# Shaping a nanobody against an arginine-rich protein surface

An arginine projects from one strand of the target, a bacterial multi-ubiquitin domain-containing protein, and offers a partner both a positive charge and a long stem to pack against. The binder considered here is a nanobody. Every complex described is a computed model, and every binding outcome is a prediction drawn from such models, not a measurement.

Target sequence: MSENEKHPERLHIFVNRRRFDEGDGVKPEMTGREIAALVDTPADNAVIRFDSGPDKREIGIDESVHIKNGQHFLVTRKVVEGGNEPGTNRK

Starting nanobody: QVKLQESGGGLVQPGGSLRLSCASSVPISILLSMGWYRQAPGKQRELVAGIDNKGYTYYADSVKGRFTISRDDAKNTVFLQMNSLTTEDTAVYYCNAIGDTRGGQEEYWGQGTQVTVSS

Predicted complex (target, then binder):
Amino acid sequence: MSENEKHPERLHIFVNRRRFDEGDGVKPEMTGREIAALVDTPADNAVIRFDSGPDKREIGIDESVHIKNGQHFLVTRKVVEGGNEPGTNRK
Amino acid sequence: QVKLQESGGGLVQPGGSLRLSCASSVPISILLSMGWYRQAPGKQRELVAGIDNKGYTYYADSVKGRFTISRDDAKNTVFLQMNSLTTEDTAVYYCNAIGDTRGGQEEYWGQGTQVTVSS
């Protein structure tokens, strides 16, 4: 049983349905840049959106948002680079 | 796995309209997001519009006010209504989905549909 420590409330979020917590760098105030970094997406190639709550839209790269426990975010790439990954449709 | 099939591309005059469709082989309600990218000759493939599983939308600045993405969960289909087209919109348009079938990171792509805006 590993979750009995006396740490302050364990803050966590989900980005692209992956769970991230304070050990990953999650903190009470985060910018879009910091959220995108959790899924290894450079700030200049990221579209960050709230993926929870009733009326959410894009988060600016330098916009600071207050993190609520259990929030979901979606990060999408603006540009897809060429590569040899399976299933790519690049020419 | 997830197969995406685009349709609705073609040749259209400037100022015209087209509606693209992307049919999914799985219920789109289980996908994290779907969207459209486009690739013009000599350019990288760029995100045009996206819609997540809660209906939130994103649009590139170049298409805001002209393009509308929508979804029909009963038909497993996402649409891109493209109005006020210009020659700058000429590209191959690709449907994209981000799925949760292998831990939430899998991307799926359609084969693309050509949109040509020309006098």
């Amino acid at each position: 049983m590993s979750e009995n420590e006396k740490h302050p409330e364990r803050l966590h979020i989900f980005v692209n349905r992956r769970r991230f917590d304070e050990g990953d760098g999650v903190k009470p105030e985060m910018t879009g840049r910091e959220i995108a970094a959790l899924v290894d997406t450079p700030a200049d190639n990221a579209v960050i959106r709230f993926d929870s709550g009733p009326d959410k839209r894009e988060i600016g790269i330098d916009e600071s948002v207050h993190i609520k426990n259990g929030q979901h975010f979606l990060v999408t790439r603006k540009v897809v680079e060429g590569g040899n990954e399976p299933g790519t449709n690049r020419k | 796995q997830v197969k995406l099939q685009e349709s609705g591309g073609g040749l259209v005059q400037p100022g015209g309209s087209l509606r693209l469709s992307c049919a999914s082989s799985v219920p789109i309600s289980i996908l994290l997001s779907m969207g459209w990218y486009r690739q013009a000759p000599g350019k990288q493939r760029e995100l045009v519009a996206g819609i997540d599983n809660k209906g939130y939308t994103y649009y590139a600045d170049s298409v805001k006010g002209r393009f509308t993405i929508s979804r029909d969960d009963a038909k497993n289909t996402v649409f891109l209504q493209m109005n006020s087209l210009t020659t700058e919109d000429t590209a191959v348009y690709y449907c994209n989905a981000i799925g949760d079938t292998r831990g939430g990171q899998e991307e799926y792509w359609g084969q693309g549909t050509q949109v040509t805006v020309s006098s």

Numbering is sequential along each chain and follows no antibody scheme. Each design makes substitutions in the running best, initially the starting nanobody, which has no reliably modelled pose on the target.

## 1. Y56E and Y58R

With Y56E and Y58R, predicted binding goes down. Both trade CDR2 tyrosines for charged residues, but neither this design nor its parent has a dependable pose, so contacts cannot explain the decline.

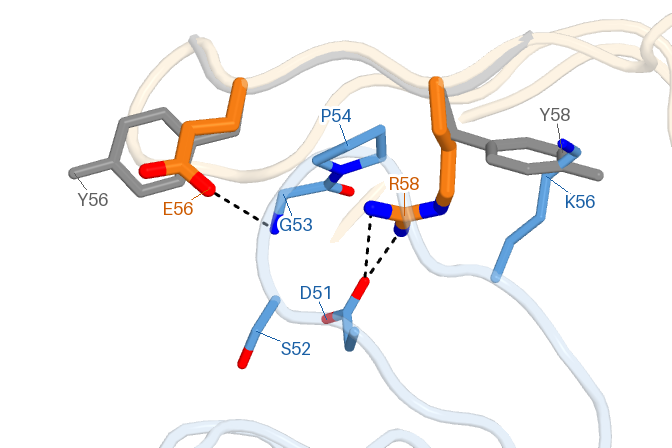
Y56E and Y58R near target Asp51 and Lys56, with the old binder laid onto the new pose, old side chains gray, new ones orange and target residues blue. In every panel, a dashed line is a polar contact in that particular model; a bond that most other predictions lack is treated as absent in the text.

## 2. D52Y, Y58F and E107I

For D52Y, Y58F and E107I together, the computed call is worse. The design removes acidic side chains from CDR2 and CDR3, which might matter on so basic a surface, but its placement remains uncertain.

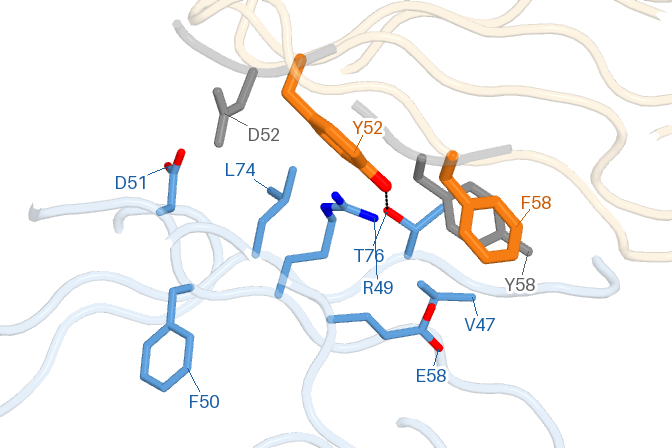
D52Y and Y58F with target Val47, Arg49 and Asp51.

## 3. G104S

Predicted binding strength for the G104S variant seems level with the running best. Adding a small polar side chain to CDR3 leaves the pose unresolved, and the glycine is kept.

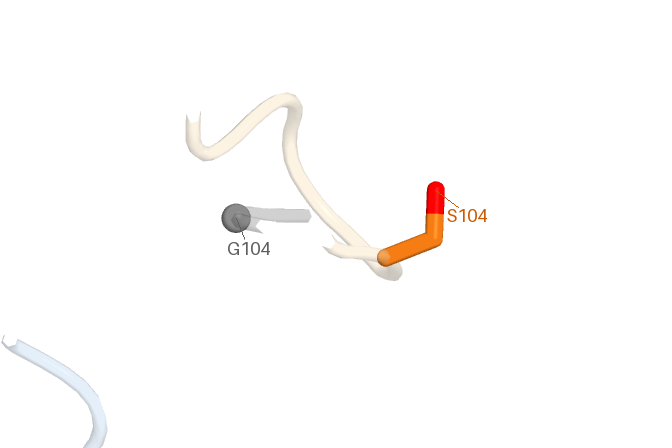
G104S, with the old binder laid onto the new pose and no target residue near enough to draw.

## 4. I98T, D100E and E107L

As long as I98T, D100E and E107L are included together, the binder is expected to underperform the running best. This altered CDR3 also finds no settled position, leaving the loss unexplained.

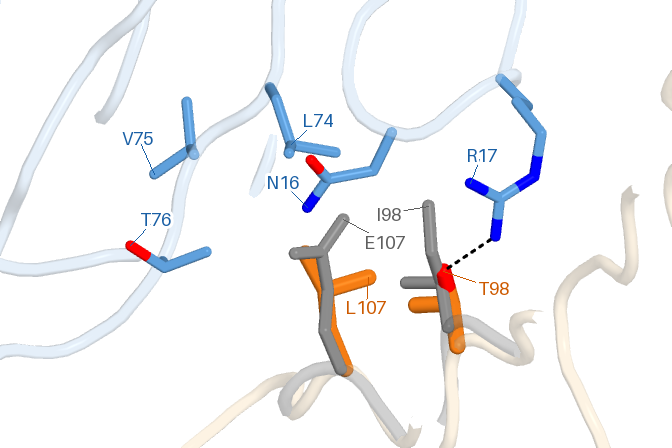
E107L and I98T near target Asn16, Arg17 and Leu74, with the old binder laid onto the new pose.

## 5. G50E and E106F

Assessed with G50E and E106F, the binder outperforms the running best in the prediction, and a credible pose appears. In CDR2, Glu50 forms a salt bridge with target Arg49 and both packs against and hydrogen-bonds to target Thr76. Phe106, in CDR3, makes no stable contact. The glutamate offers the more visible explanation, but the substitutions are not tested apart. Both are carried forward.

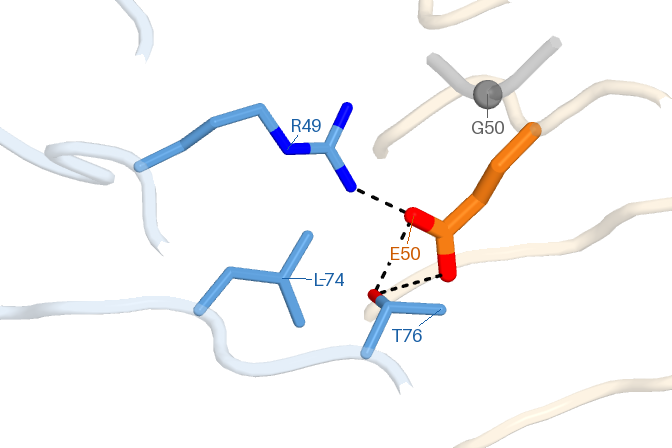
G50E with target Arg49, Leu74 and Thr76.

## 6. I30V, Y58F and D100E

Making I30V, Y58F and D100E lowers predicted binding. In CDR1, the shorter Val30 loses a marginal contact with target Arg17. Binder residue 58 still lies against target Val47 and Arg49, residue 100 still meets target Arg17, and binder Glu107 gains contact with target Arg90. These small differences do not clearly account for the result.

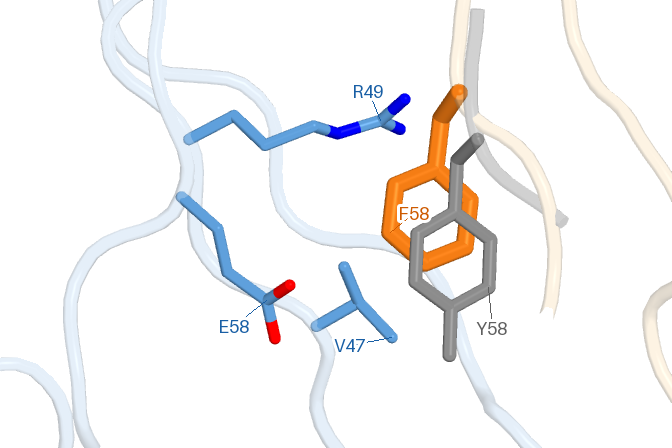
Y58F with target Val47, Arg49 and Glu58.

## 7. Y58R

For Y58R, the modelled verdict is far worse. Binder Tyr58 rests on target Val47 and Arg49, whereas the arginine variant has no reliable pose. The likely cause is the loss of a flat packing surface, compounded by a positive charge placed beside the target's own.

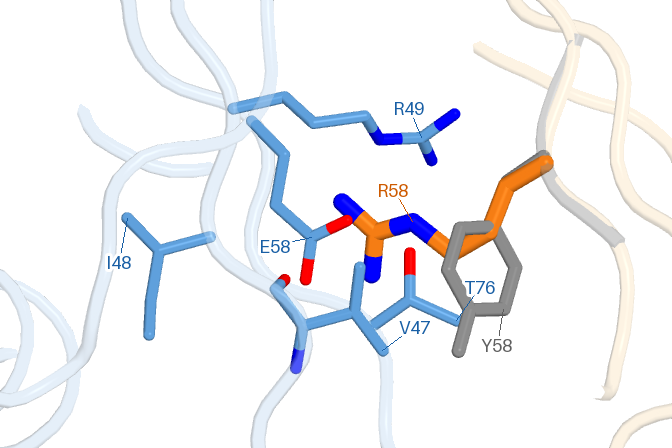
Y58R near target Val47, Arg49 and Glu58, with the variant laid onto the earlier pose.

## 8. L32W and E107S

With L32W and E107S, computed binding strength seems far below that of the running best, and the pose becomes uncertain. Binder Leu32 had fitted against target Asn16, Arg17 and Leu74, while Glu107 had formed a salt bridge with target Arg77. Tryptophan may be too bulky, and serine cannot supply the charge; either or both could be responsible.

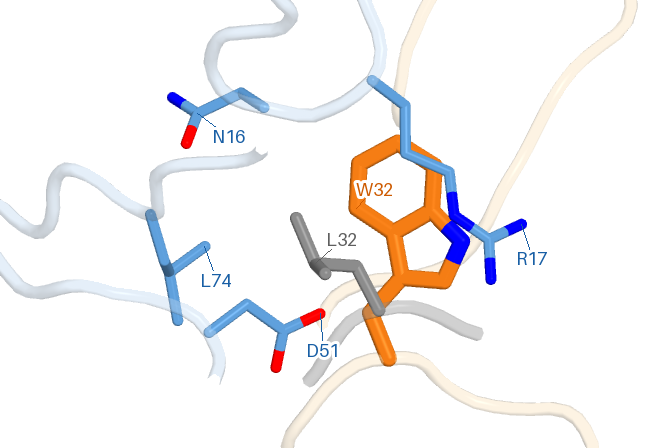
L32W with target Asn16, Arg17 and Leu74.

## 9. E50K and Y58D

A binder carrying E50K and Y58D is predicted to fall far short of the running best. No dependable pose survives. Lysine reverses the charge that paired with target Arg49, and aspartate removes the ring that covered target Val47, so both plausibly disturb the same patch.

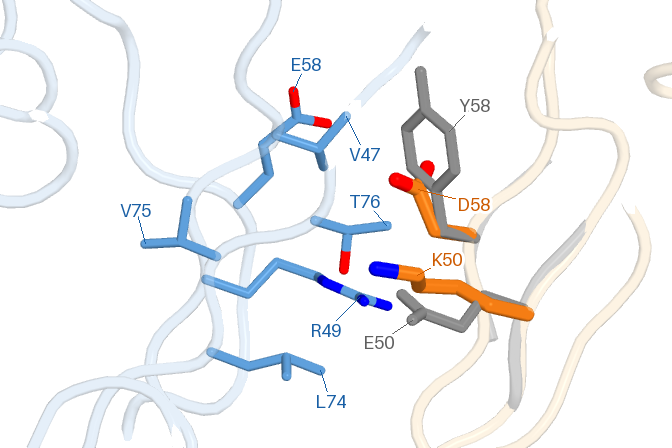
E50K and Y58D near target Val47, Arg49 and Thr76, with the variant laid onto the earlier pose.

## 10. Y58F

Assessed with Y58F alone, the modelled binder performs like the running best. Phenylalanine covers target Val47 and Arg49 as tyrosine does, suggesting that the ring matters and the hydroxyl is dispensable. The loss in design 6 therefore probably involves its other substitutions. Tyrosine remains in the running best.

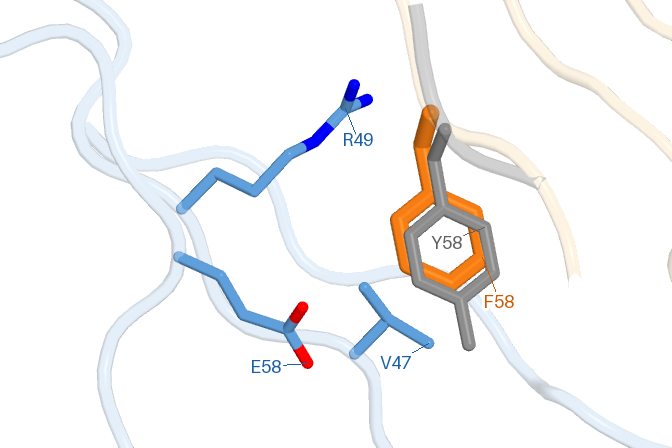
Y58F with target Val47, Arg49 and Glu58.

## 11. Y58F, I98N and Q105L

When Y58F, I98N and Q105L are made together, predicted binding goes up. In CDR3, Asn98 hydrogen-bonds to target Arg90, where isoleucine made no lasting contact. Leu105 keeps the glutamine's contact with target Asn16 and adds packing and a backbone-to-backbone hydrogen bond with Arg90. Binder Phe58 stays on target Val47 but exchanges Arg49 for Glu58.

Since Y58F alone makes little difference, the CDR3 pair is the likelier source of the gain, perhaps by securing the target's C-terminal tail. All three substitutions are retained.

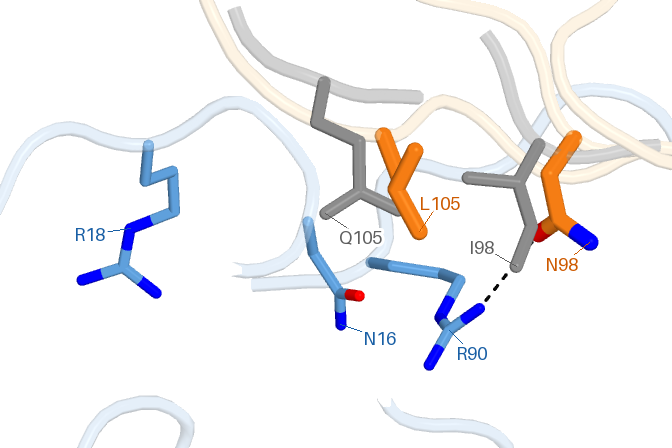
Q105L and I98N with target Asn16, Arg18 and Arg90.

## 12. E50H

The predicted call on E50H is worse. Histidine still touches target Thr76 but loses the hydrogen bond to it and the salt bridge with target Arg49. Binder Asn98 and Glu107 also release target Arg90. A sizeable side chain here may need favorable polar interactions to offset the room it occupies.

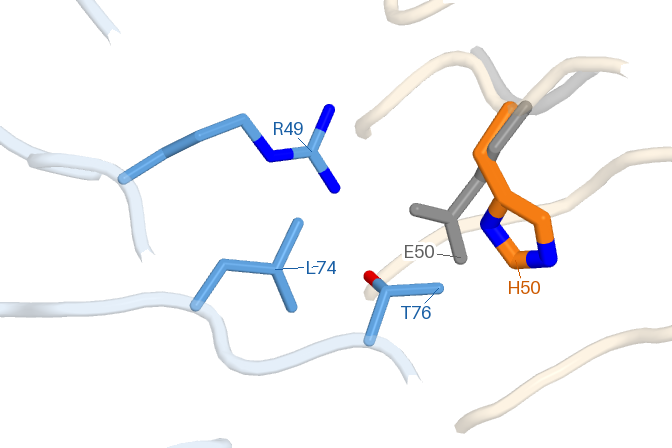
E50H with target Arg49, Leu74 and Thr76.

## 13. L32I

Modelled binding strength for the L32I variant seems higher than for the running best. In this background Leu32 contacts only target Arg17, while isoleucine also reaches target Leu74. Binder Leu105 gains Arg17, Tyr56 gains target Lys56, and framework Arg45 gains target Gly83. The residues are isomers, so the benefit presumably comes from the fit of the branched side chain. Ile32 is carried forward.

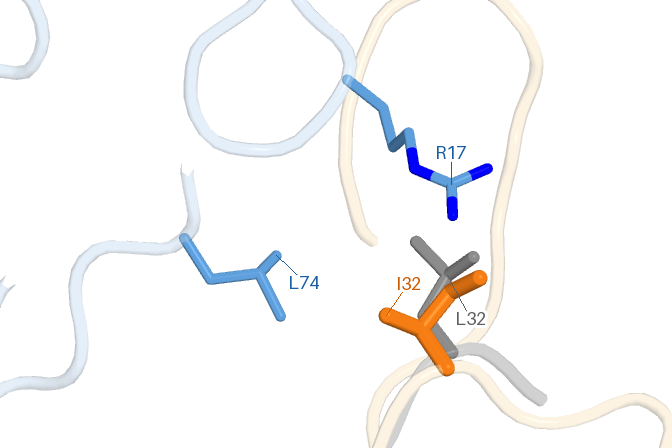
L32I with target Arg17 and Leu74.

## 14. E50Q, G104Q and L105Y

As long as it includes E50Q, G104Q and L105Y, the binder is expected to trail the running best. Gln50 hydrogen-bonds to target Arg49 and Thr76 but cannot form the salt bridge. Gln104 gains a hydrogen bond to target Asn89, whereas Tyr105 retains Asn16 and loses Arg17 and Arg90. Binder Arg45 also leaves target Gly83. The new polar contacts apparently fail to compensate.

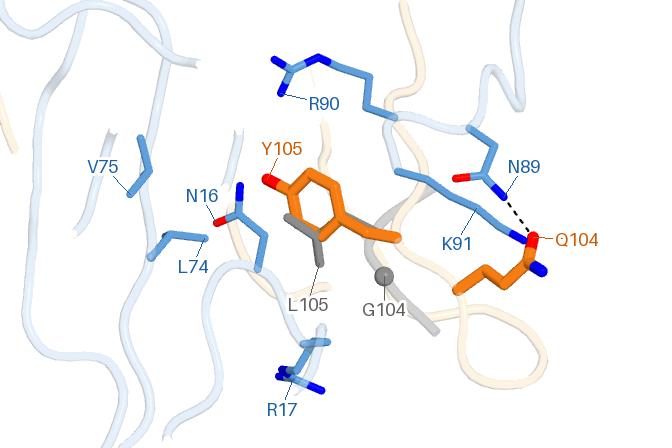
L105Y and G104Q with target Asn16, Arg17, Asn89 and Arg90.

## 15. I32L, F58Y and L105Q

Assessed with the reversions I32L, F58Y and L105Q, the binder is predicted to underperform the running best by a wide margin. The pose shifts. Binder Leu32 adds target Asn16 and Tyr58 keeps Val47, but Gln105 only grazes target Arg90 and Lys91, and framework Arg45 loses target Val80 and Gly83. The result agrees with the earlier gain from Ile32 and suggests a role for Leu105.

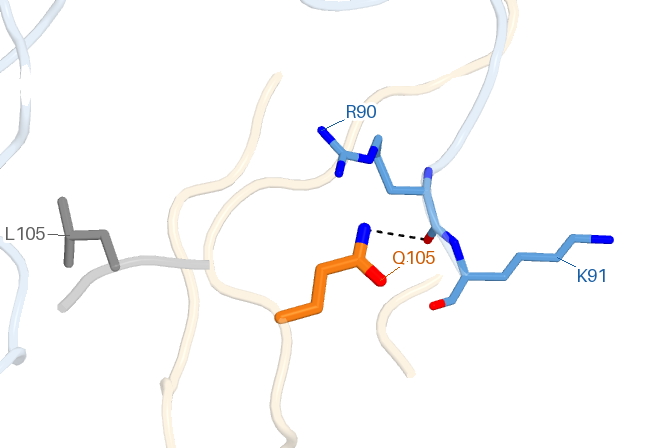
L105Q near target Arg90 and Lys91, with the old binder laid onto the new pose.

## 16. T101Y and E107D

Introducing T101Y and E107D sends predicted binding sharply down. Binder residue 101 has no stable contact in either form. Asp107 preserves the salt bridge with target Arg77 but loses a backbone hydrogen bond to target Thr88. Elsewhere, binder Ile32 leaves target Leu74 and Asp100 loses its salt bridge with target Arg17. A change in the shape of CDR3 may thus propagate across the interface.

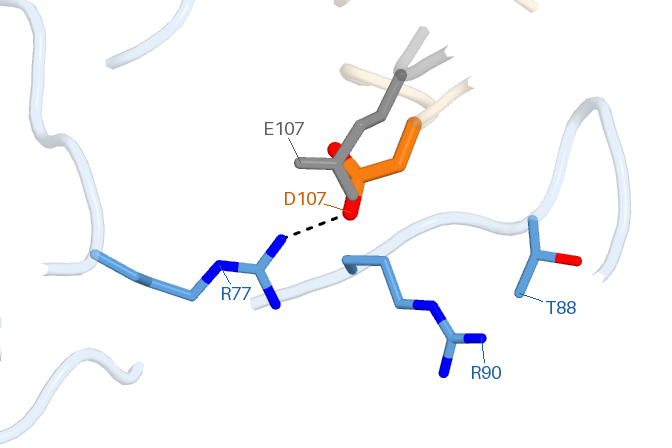
E107D with target Arg77, Thr88 and Arg90.

## 17. R102V and L105N

For R102V and L105N, the computed call is far worse. Binder residue 102 has no persistent contact before or after. Asn105 gives up the leucine's hold on target Asn16, Arg17 and Arg90, merely brushing Asn89 and Lys91, and binder Phe106 leaves target Gly87. This again suggests a preference for leucine at 105, although R102V could contribute indirectly.

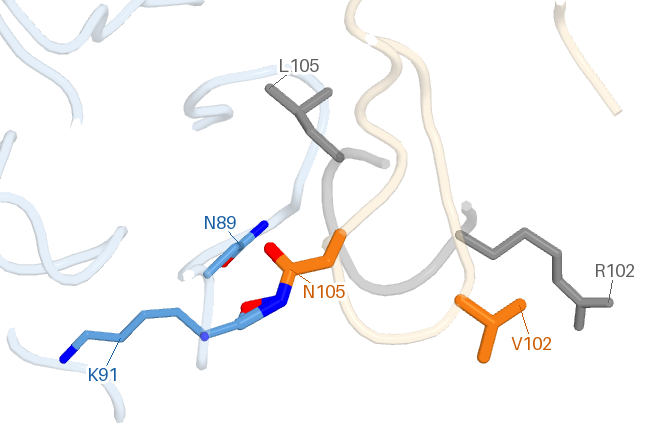
L105N and R102V near target Asn89 and Lys91, with the old binder laid onto the new pose.

## 18. E50G and K54G

Predicted binding strength with E50G and K54G seems higher than for the running best. Gly50 surrenders the contacts with target Arg49 and Thr76, and Gly54, like the lysine, only skims target Lys56. Their neighbors change, however. Binder Phe58 returns to Arg49, Tyr56 packs against target Glu58 and hydrogen-bonds to its backbone, and binder Asp52 no longer sits close to the like-charged target Asp51. Binder Asn98 loses its bond to target Arg90.

Removing these side chains may let CDR2 settle more closely, though neither substitution is isolated. Both are kept, showing that the Glu50 salt bridge is dispensable in this background.

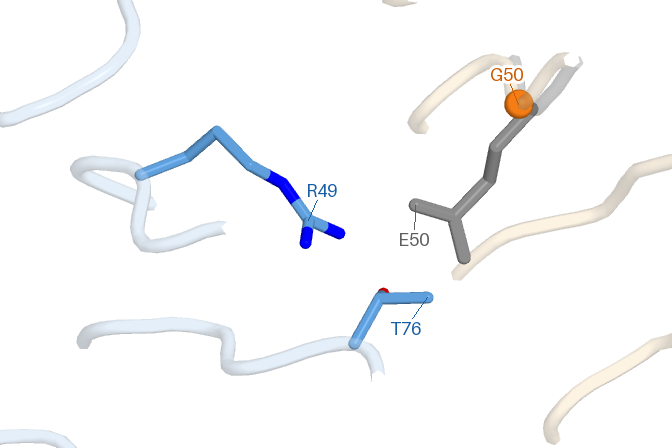
E50G with target Arg49 and Thr76.

## 19. D52A and F58E

With D52A and F58E included, the binder is expected to lag far behind the running best. Ala52 loses the aspartate's salt bridge with target Arg49 and scarcely reaches target Leu74. Binder Glu58 forms its own bridge to Arg49 and hydrogen-bonds to target Thr76, but abandons Val47. Relocating the charge apparently cannot replace an aspartate and an aromatic ring acting together.

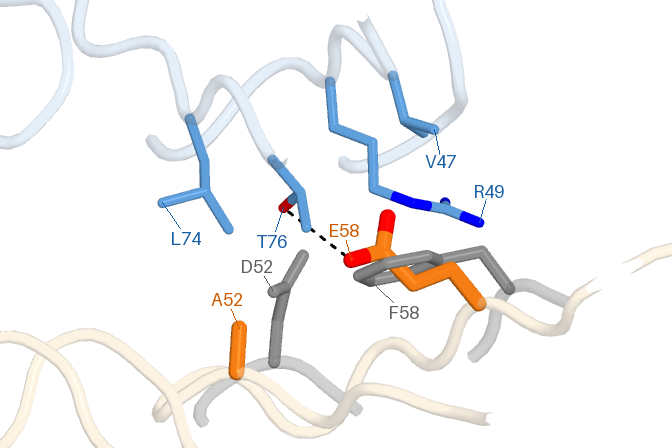
F58E and D52A with target Val47, Arg49, Leu74 and Thr76.

## What the target asks of a binder

Design 18 is the best overall. It differs from the start by L32I, K54G, Y58F, I98N, Q105L and E106F, has a confidently modelled interface, and is predicted to bind far better.

Final nanobody: QVKLQESGGGLVQPGGSLRLSCASSVPISILISMGWYRQAPGKQRELVAGIDNGGYTFYADSVKGRFTISRDDAKNTVFLQMNSLTTEDTAVYYCNANGDTRGGLFEYWGQGTQVTVSS

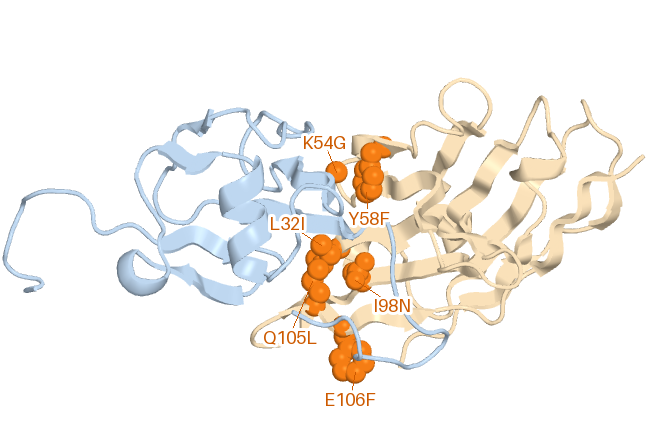
The final complex, with the target pale blue, the binder pale orange and side chains that differ from the start as orange spheres.

The predictions favor surrounding target Arg49 with an acid and aromatic rings from CDR2. Binder Asp52 supplies the salt bridge, Tyr56 packs against Arg49 and the target's 56–58 loop, and Phe58 covers target Val47, Arg49 and Thr76. Glycines at binder positions 50 and 54 are favored as a pair.

Around target Arg17, the models prefer medium-sized aliphatic residues beside an acid. Binder Ile32 spans target Arg17 and Leu74, Leu105 packs against Asn16 and Arg17, and Asp100 pairs with the arginine's charge. The target's segment from Thr76 to Asn84 is held through packing and backbone hydrogen bonds by framework residues Tyr37, Gln44, Arg45, Leu47 and Trp109, none of which is varied here, while binder Phe106 rests on target Gly87.

The predictions disfavor a charged residue at binder position 58 and histidine at 50. Less certainly, since these changes come with others, they argue against lysine at 50, tryptophan at 32, losing the acid at 52, and replacing Leu105 or Glu107. Overall, they favor salt bridges to this target's arginines where the nonpolar packing around them is preserved.